# A minibinder against the COG3179 predicted chitinase

The starting design was a 63-residue, three-helix minibinder that sat against its target, the COG3179 predicted chitinase, mainly through helix 3. All structures and effects on binding described here came from computation, not experiment.

Target sequence: MITLEKLIAAGVKANVAEVWLPFVQQACDRYQINTKNQIAGFIAQCAHESNGFTMLEENLNYSAATMSVVWPKRFAEVGPDGKPKKDNGKNIPNKFALALHRKPELIANTVYSGRMGNGPLESGEGWKYRGRGLKQLTGKDNYTRCGSAIGADLVTDPDLLLKPKDAALSAAWYWHTNKCGPLAESGDFVALTKKINGGTIGLEDRERRYRAVLAVI

Starting binder: MKRLSPEKFSKIMNALADDGDDGVEVTAEDLELLMREAVESRSRKGFKAYKMARNLLILMRLD

Here is the predicted structure of the unmutated complex.
């Protein structure tokens, strides 16, 4: 059973926990998240991914300078040697980077178009199907698949993933589909984190939340 | 455990979380070190930087 105490132990503020509790409970019931280790693992990972259930939407507001450093082949001026040009030790943003400077919609369409089932740049689908929800569901194929499974038209109304009902259901669907339940039961929290995150970044915070929830079950 | 210098941490935080344009030289390792420290604060600013840096690392694999 999901309780306010379990959510608060994971680092969810009390007023936020009150809003989310019924939807987290319904999602856990739907996707058979019902043992102590499964509940604690699910709550801890969701809280970690969303800053205690408060931040559900991807932010793509990057500067041209940042993009030129991170993606130099795409966004940096290059010299005759094929290496990024430097000005005072810094990469020089090219014209594509400058055109996208601090424009998250254009950035999303540039980097996500033609990927994950999104249409081409002119479709706008890179932005339309940007990361949303407790597990940052991204891409038209994923929105379609998740929406079919949870019974929500996420393709037509992707902002449903910013609301507690479908955000909780999509996270539980992701957990179930990736067999995180058995992994949580094995006690191997590192393996669970790798399954959810693709690596171990944030493991210390995820594990701290996990142990705090376990302490109140 | 390796950590960013306070100066480099602040520059990357400003570039990602404060909408600053400092043009800091950043590696994938720098982003990973930032992410570890920023998320542990549980602040809005730290989490914003954490998620933006993680998304950059994902997108770097696409390049």
């Amino acid at each position: 059973m999901i309780t306010l105490e379990k959510l608060i132990a994971a680092g969810v503020k009390a007023n936020v926990a009150e809003v989310w509790l019924p939807f987290v409970q319904q999602a856990c019931d739907r996707y058979q998240i019902n043992t102590k280790n499964q509940i604690a693992g699910f709550i801890a990972q969701c809280a970690h991914e969303s800053n205690g259930f408060t931040m559900l939407e991807e932010n793509l507001n990057y500067s041209a300078a940042t993009m030129s450093v991170v993606w130099p082949k795409r966004f940096a001026e290059v010299g005759p040697d094929g290496k990024p040009k430097k000005d005072n030790g810094k990469n020089i943003p090219n014209k594509f980077a400058l055109a996208l400077h601090r424009k998250p919609e254009l950035i999303a369409n540039t980097v996500y178009s033609g990927r994950m089932g999104n249409g081409p740049l002119e479709s706008g689908e890179g932005w339309k199907y940007r990361g949303r929800g407790l597990k940052q569901l991204t891409g038209k194929d994923n929105y379609t698949r998740c929406g079919s499974a949870i019974g929500a038209d996420l393709v037509t109304d992707p902002d449903l993933l910013l609301k507690p009902k479908d955000a909780a259901l999509s996270a539980a669907w992701y957990w179930h589909t990736n067999k995180c339940g058995p992994l949580a039961e094995s006690g191997d929290f590192v393996a669970l984190t790798k399954k959810i995150n693709g690596g171990t970044i944030g493991l210390e915070d995820r594990e701290r939340r996990y142990r705090a929830v376990l302490a109140v079950i | 455990m390796k950590r960013l210098s306070p100066e480099k941490f602040s520059k990357i935080m400003n570039a990602l979380a404060d909408d600053g344009d400092d043009g800091v030289e950043v590696t994938a390792e720098d982003l990973e070190l930032l992410m570890r420290e920023a998320v542990e604060s549980r602040s809005r600013k730290g989490f914003k930087a954490y998620k933006m840096a993680r998304n950059l690392l994902i997108l770097m694999r696409l390049d």

Helix 3 ran from target His48 and Glu49, past Glu58 and Tyr62, to a hydrophobic patch around Trp71. Helix 2 lay by target Ile201 and the charged residues after it, while helix 1 and the following loop reached target Arg102. Each mutant was made from, and compared with, the best design so far, called the current lead.

## Helix 3 and the flanking loops

For this binder, asparagine 55 to tryptophan was predicted to hinder binding. Asn55, in helix 3, had hydrogen-bonded to target Glu58, Tyr62 and Tyr112. Tryptophan lost the Tyr62 bond but packed against target Leu60, Tyr62, Ile107 and Val111. Two distant salt bridges also disappeared, so the bulky ring may have shifted the binder.

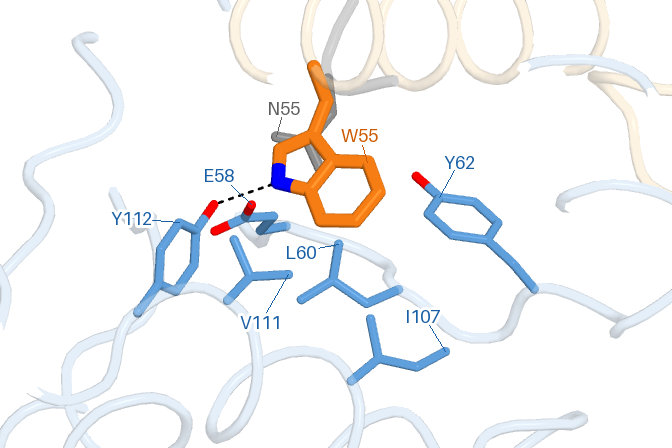
Asparagine 55 to tryptophan near target Glu58, Tyr62 and Tyr112, with the old side chain gray, the new one orange and target residues blue. Only one of the repeated predictions is pictured each time, with dashes for its possible hydrogen bonds; the description keeps to bonds found in a majority of the models.

A quick pass on glutamate 25 to aspartate with arginine 42 to lysine suggested no change in predicted binding. Both loop residues kept their charges and salt bridges, to target Lys86 and Asp205 respectively, which probably explained the tolerance. The starting design remained the current lead.

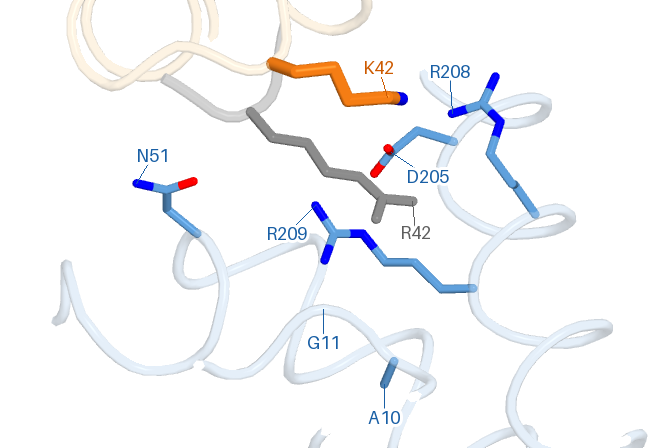
Arginine 42 to lysine near target Asp205, Arg208 and Arg209.

Predicted binding with aspartate 19 to glutamine, arginine 44 to glutamine and leucine 56 to isoleucine worsened. Loop residue 19 lost its contacts with target Arg102, including a salt bridge. In helix 3, Gln44 settled against target Met55, while Ile56 kept target Val70 and Trp71 but lost Tyr62. No single substitution could be blamed.

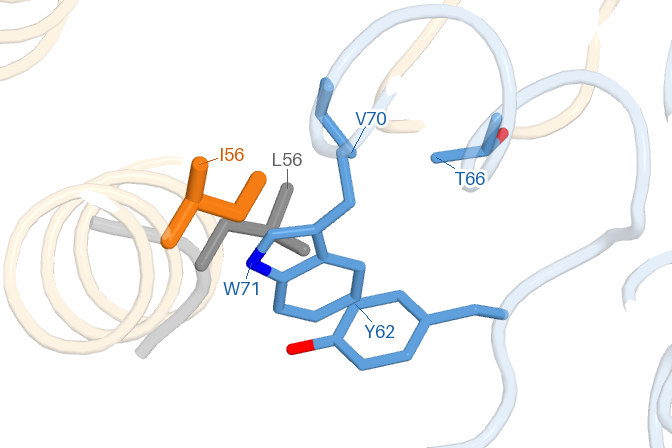
Leucine 56 to isoleucine near target Tyr62, Val70 and Trp71.

## Around target His48 and Asn51

Tyrosine 50 to asparagine was predicted to hinder binding severely. Tyr50, in helix 3, had hydrogen-bonded to target His48 and packed against both His48 and Ile201. The mutant could not be placed reliably on the target, plausibly because asparagine was too short to do either job.

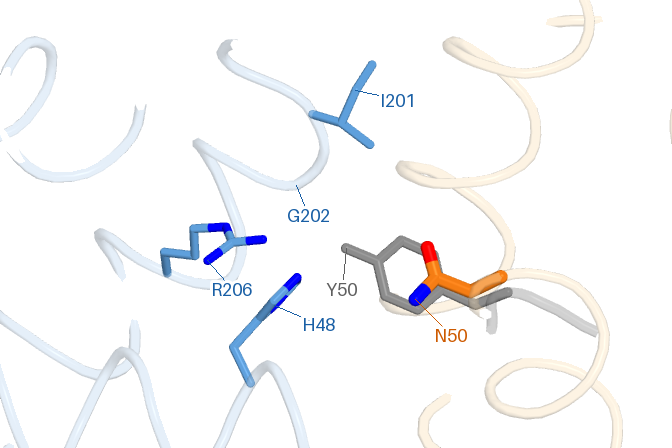
Tyrosine 50 to asparagine near target His48 and Ile201.

Phenylalanine 47 to methionine with tyrosine 50 to leucine appeared to hurt modelled binding badly. Phe47, one helical turn before Tyr50, had rested on target Glu49, Ser50, Asn51 and Met55. With both rings gone, no dependable binding arrangement emerged, suggesting that hydrophobicity alone was insufficient.

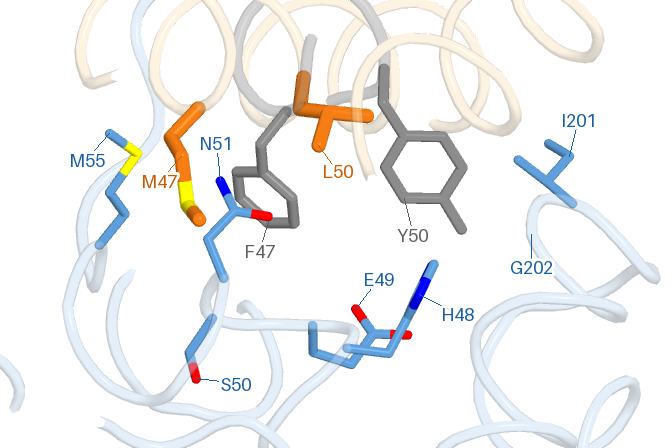
Phenylalanine 47 to methionine and tyrosine 50 to leucine near target His48, Asn51, Met55 and Ile201.

Computed binding with tyrosine 50 to phenylalanine worsened sharply. Removing just the hydroxyl abolished the hydrogen bond to target His48 and left the ring only grazing His48 and Ile201. Binder Asn55 also lost its bonds to target Tyr62 and Tyr112. The hydroxyl therefore seemed to hold the ring, and perhaps the helix, in position.

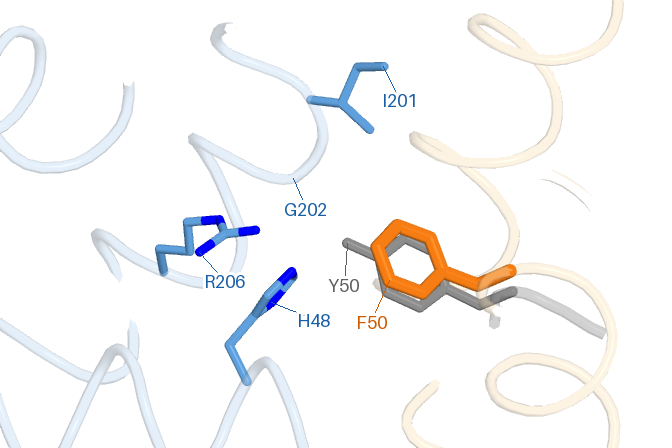
Tyrosine 50 to phenylalanine near target His48 and Ile201.

For this binder, arginine 44 to glutamate, phenylalanine 47 to isoleucine and leucine 59 to phenylalanine together greatly hindered predicted binding. Residue 44 stayed marginal, and Phe59 added target Leu60 to its hydrophobic neighbours. Ile47 lost target Glu49 and Ser50, and binder Lys51 lost its salt bridge to Glu49. The missing ring at 47 was a plausible cause, though this mutant did not isolate it.

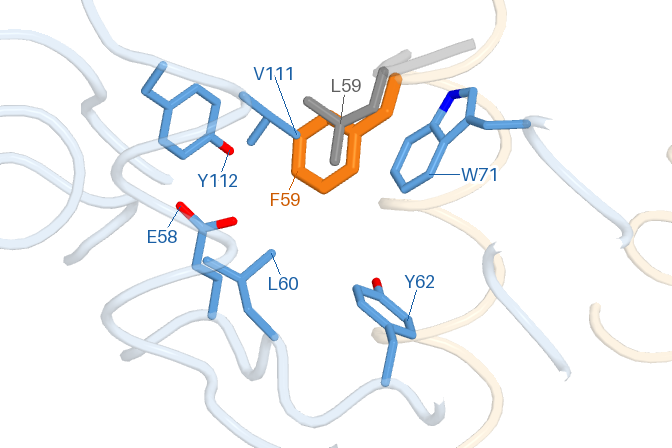
Leucine 59 to phenylalanine near target Leu60, Trp71, Val111 and Tyr112.

Serine 43 to alanine seemed to hurt predicted binding. Ser43, in the loop before helix 3, had only brushed target Asn51, and alanine made no lasting contact. These contacts did not explain the result, although a serine in such a position can stabilize the start of a helix.

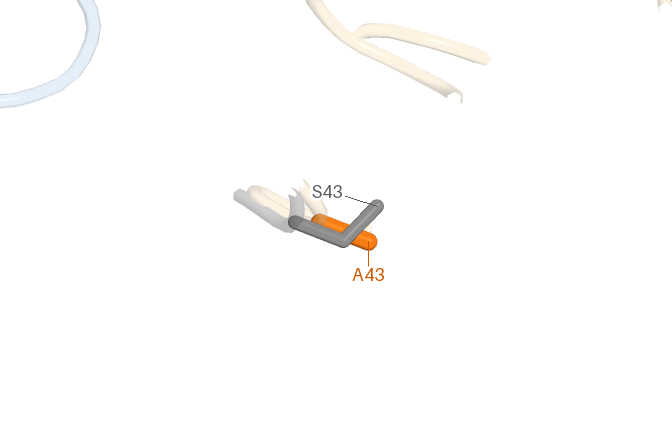
Serine 43 to alanine, with no target residue close enough to be drawn.

Modelled binding with phenylalanine 47 to leucine fell steeply. This substitution alone left the binder without a trustworthy placement. As with methionine and isoleucine, the likely shortcoming was the lack of a broad, flat ring to cover target Glu49, Ser50, Asn51 and Met55.

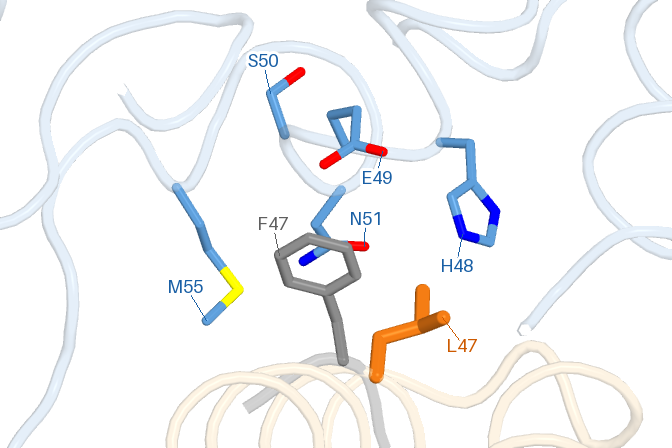
Phenylalanine 47 to leucine near target Glu49, Ser50, Asn51 and Met55.

## The middle and end of helix 3

For this binder, asparagine 55 to lysine was predicted to help binding. Lysine turned the hydrogen bond with target Glu58 into a salt bridge and kept the bond to Tyr112, while giving up the one to Tyr62. A slender, positive side chain apparently suited this acidic neighbour better than asparagine or tryptophan. This mutant became the current lead.

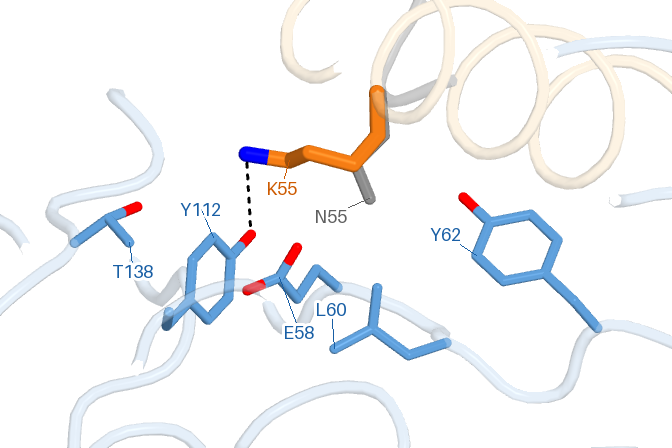
Asparagine 55 to lysine near target Glu58, Tyr62 and Tyr112.

A quick pass on arginine 54 to tryptophan with aspartate 63 to histidine pointed to weaker predicted binding. Trp54 still packed on target Ile201 and hydrogen-bonded to Asn197, but lost the salt bridge to Glu49. Terminal His63 stayed on target Trp71 without the salt bridge to Arg115. Either lost charge pair might have contributed, and the Lys55 design was retained.

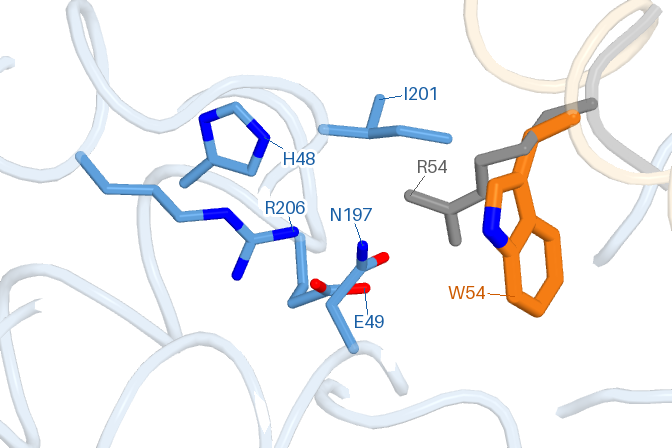
Arginine 54 to tryptophan near target Glu49, Asn197 and Ile201.

## Helix 2 and the interface edges

Predicted binding with leucine 16 to lysine, valine 39 to glutamate and serine 43 to asparagine worsened greatly. Leu16, in helix 1, and Ser43 had made only faint contacts, while Val39, in helix 2, had packed on target His48 and Asp205. No reliable complex was obtained. Repulsion between Glu39 and target Asp205 was one possibility, but the three effects could not be separated.

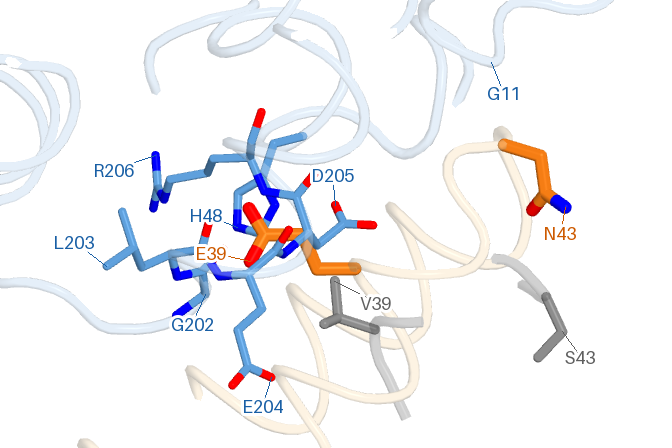
Valine 39 to glutamate and serine 43 to asparagine, laid onto the earlier design's pose, with target His48, Glu204 and Asp205.

Methionine 35 to histidine with lysine 51 to phenylalanine helped computed binding. In helix 2, Met35 had scarcely reached target Ile201, whereas His35 packed on His48 and Asp205. In helix 3, Phe51 traded lysine's salt bridge and backbone hydrogen bond with target Glu49 for packing on Glu49, Asn51 and Met55. Better surface coverage may have outweighed the lost polar contacts, though neither substitution was tested alone. Both joined Lys55 in the current lead.

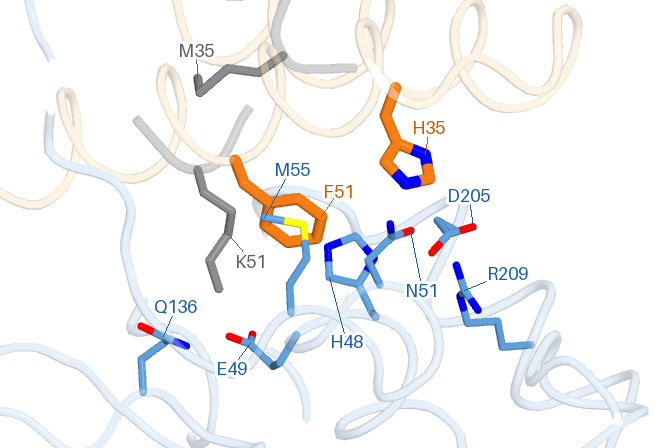
Lysine 51 to phenylalanine and methionine 35 to histidine near target His48, Glu49, Asn51, Met55 and Asp205.

Aspartate 19 to glycine, glycine 20 to serine and valine 39 to arginine together seemed to help predicted binding. Gly19 gave up the salt bridge to target Arg102, but binder Asp21 took it over and also packed on target His101. Ser20 preserved a backbone hydrogen bond to Arg102. Residue 39, by then hardly touching the target, now packed on Arg208 despite their like charges. The gain could have come from the rearranged loop or the longer side chain, and all three substitutions were carried forward.

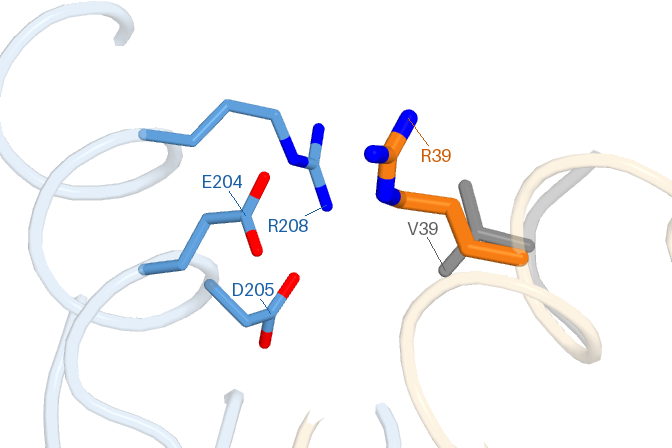
Valine 39 to arginine near target Glu204, Asp205 and Arg208.

Modelled binding with glycine 23 to proline, isoleucine 58 to lysine and leucine 59 to phenylalanine held about level. Pro23 firmed up loop contacts with target Ala65 and Val69 and reached Lys90. In helix 3, Lys58 merely skimmed target Asn197, and Phe59 again added Leu60. Binder Asp21 and Leu62 each lost a packing contact, perhaps offsetting these additions. The current lead was unchanged.

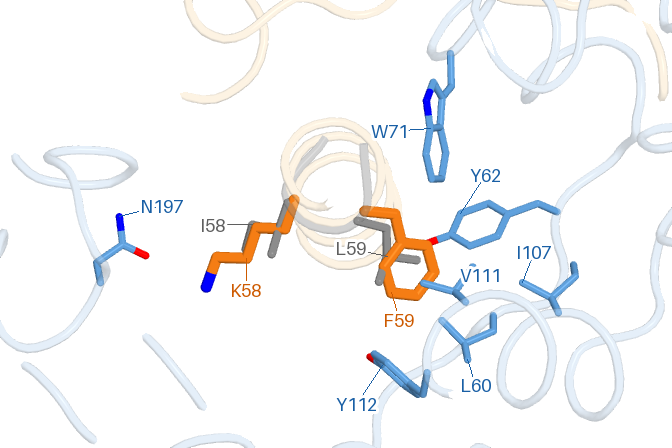
Leucine 59 to phenylalanine and isoleucine 58 to lysine near target Leu60, Trp71, Tyr112 and Asn197.

## The complex as a whole

The best design carried Gly19, Ser20, His35, Arg39, Phe51 and Lys55. It was predicted to bind far better than the start, with a confidently modelled interface.

Final binder: MKRLSPEKFSKIMNALADGSDDGVEVTAEDLELLHREARESRSRKGFKAYFMARKLLILMRLD

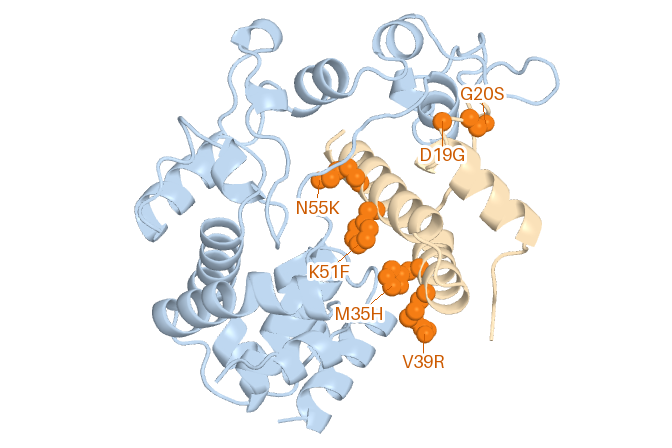
The final complex, with the target pale blue, the binder pale orange and side chains that differ from the start as orange spheres.

The predictions favored an interface carried by helix 3, with tyrosine at 50 hydrogen-bonding to target His48, phenylalanine at 47 against target Asn51, and lysine at 55 paired with target Glu58. The best design also kept Arg54 opposite target Glu49, and hydrophobic residues at 52, 56, 59 and 60 along target Tyr62, Val70 and Trp71. Favored only in combination were rings at 35 and 51, and arginine at 39 with a loop presenting Asp21 to target Arg102.

The predictions argued against removing the hydroxyl at 50, an aliphatic side chain at 47, tryptophan at 55 and alanine at 43. Less certainly, they discouraged glutamate at 39 and losing the charges at 54 and 63 together.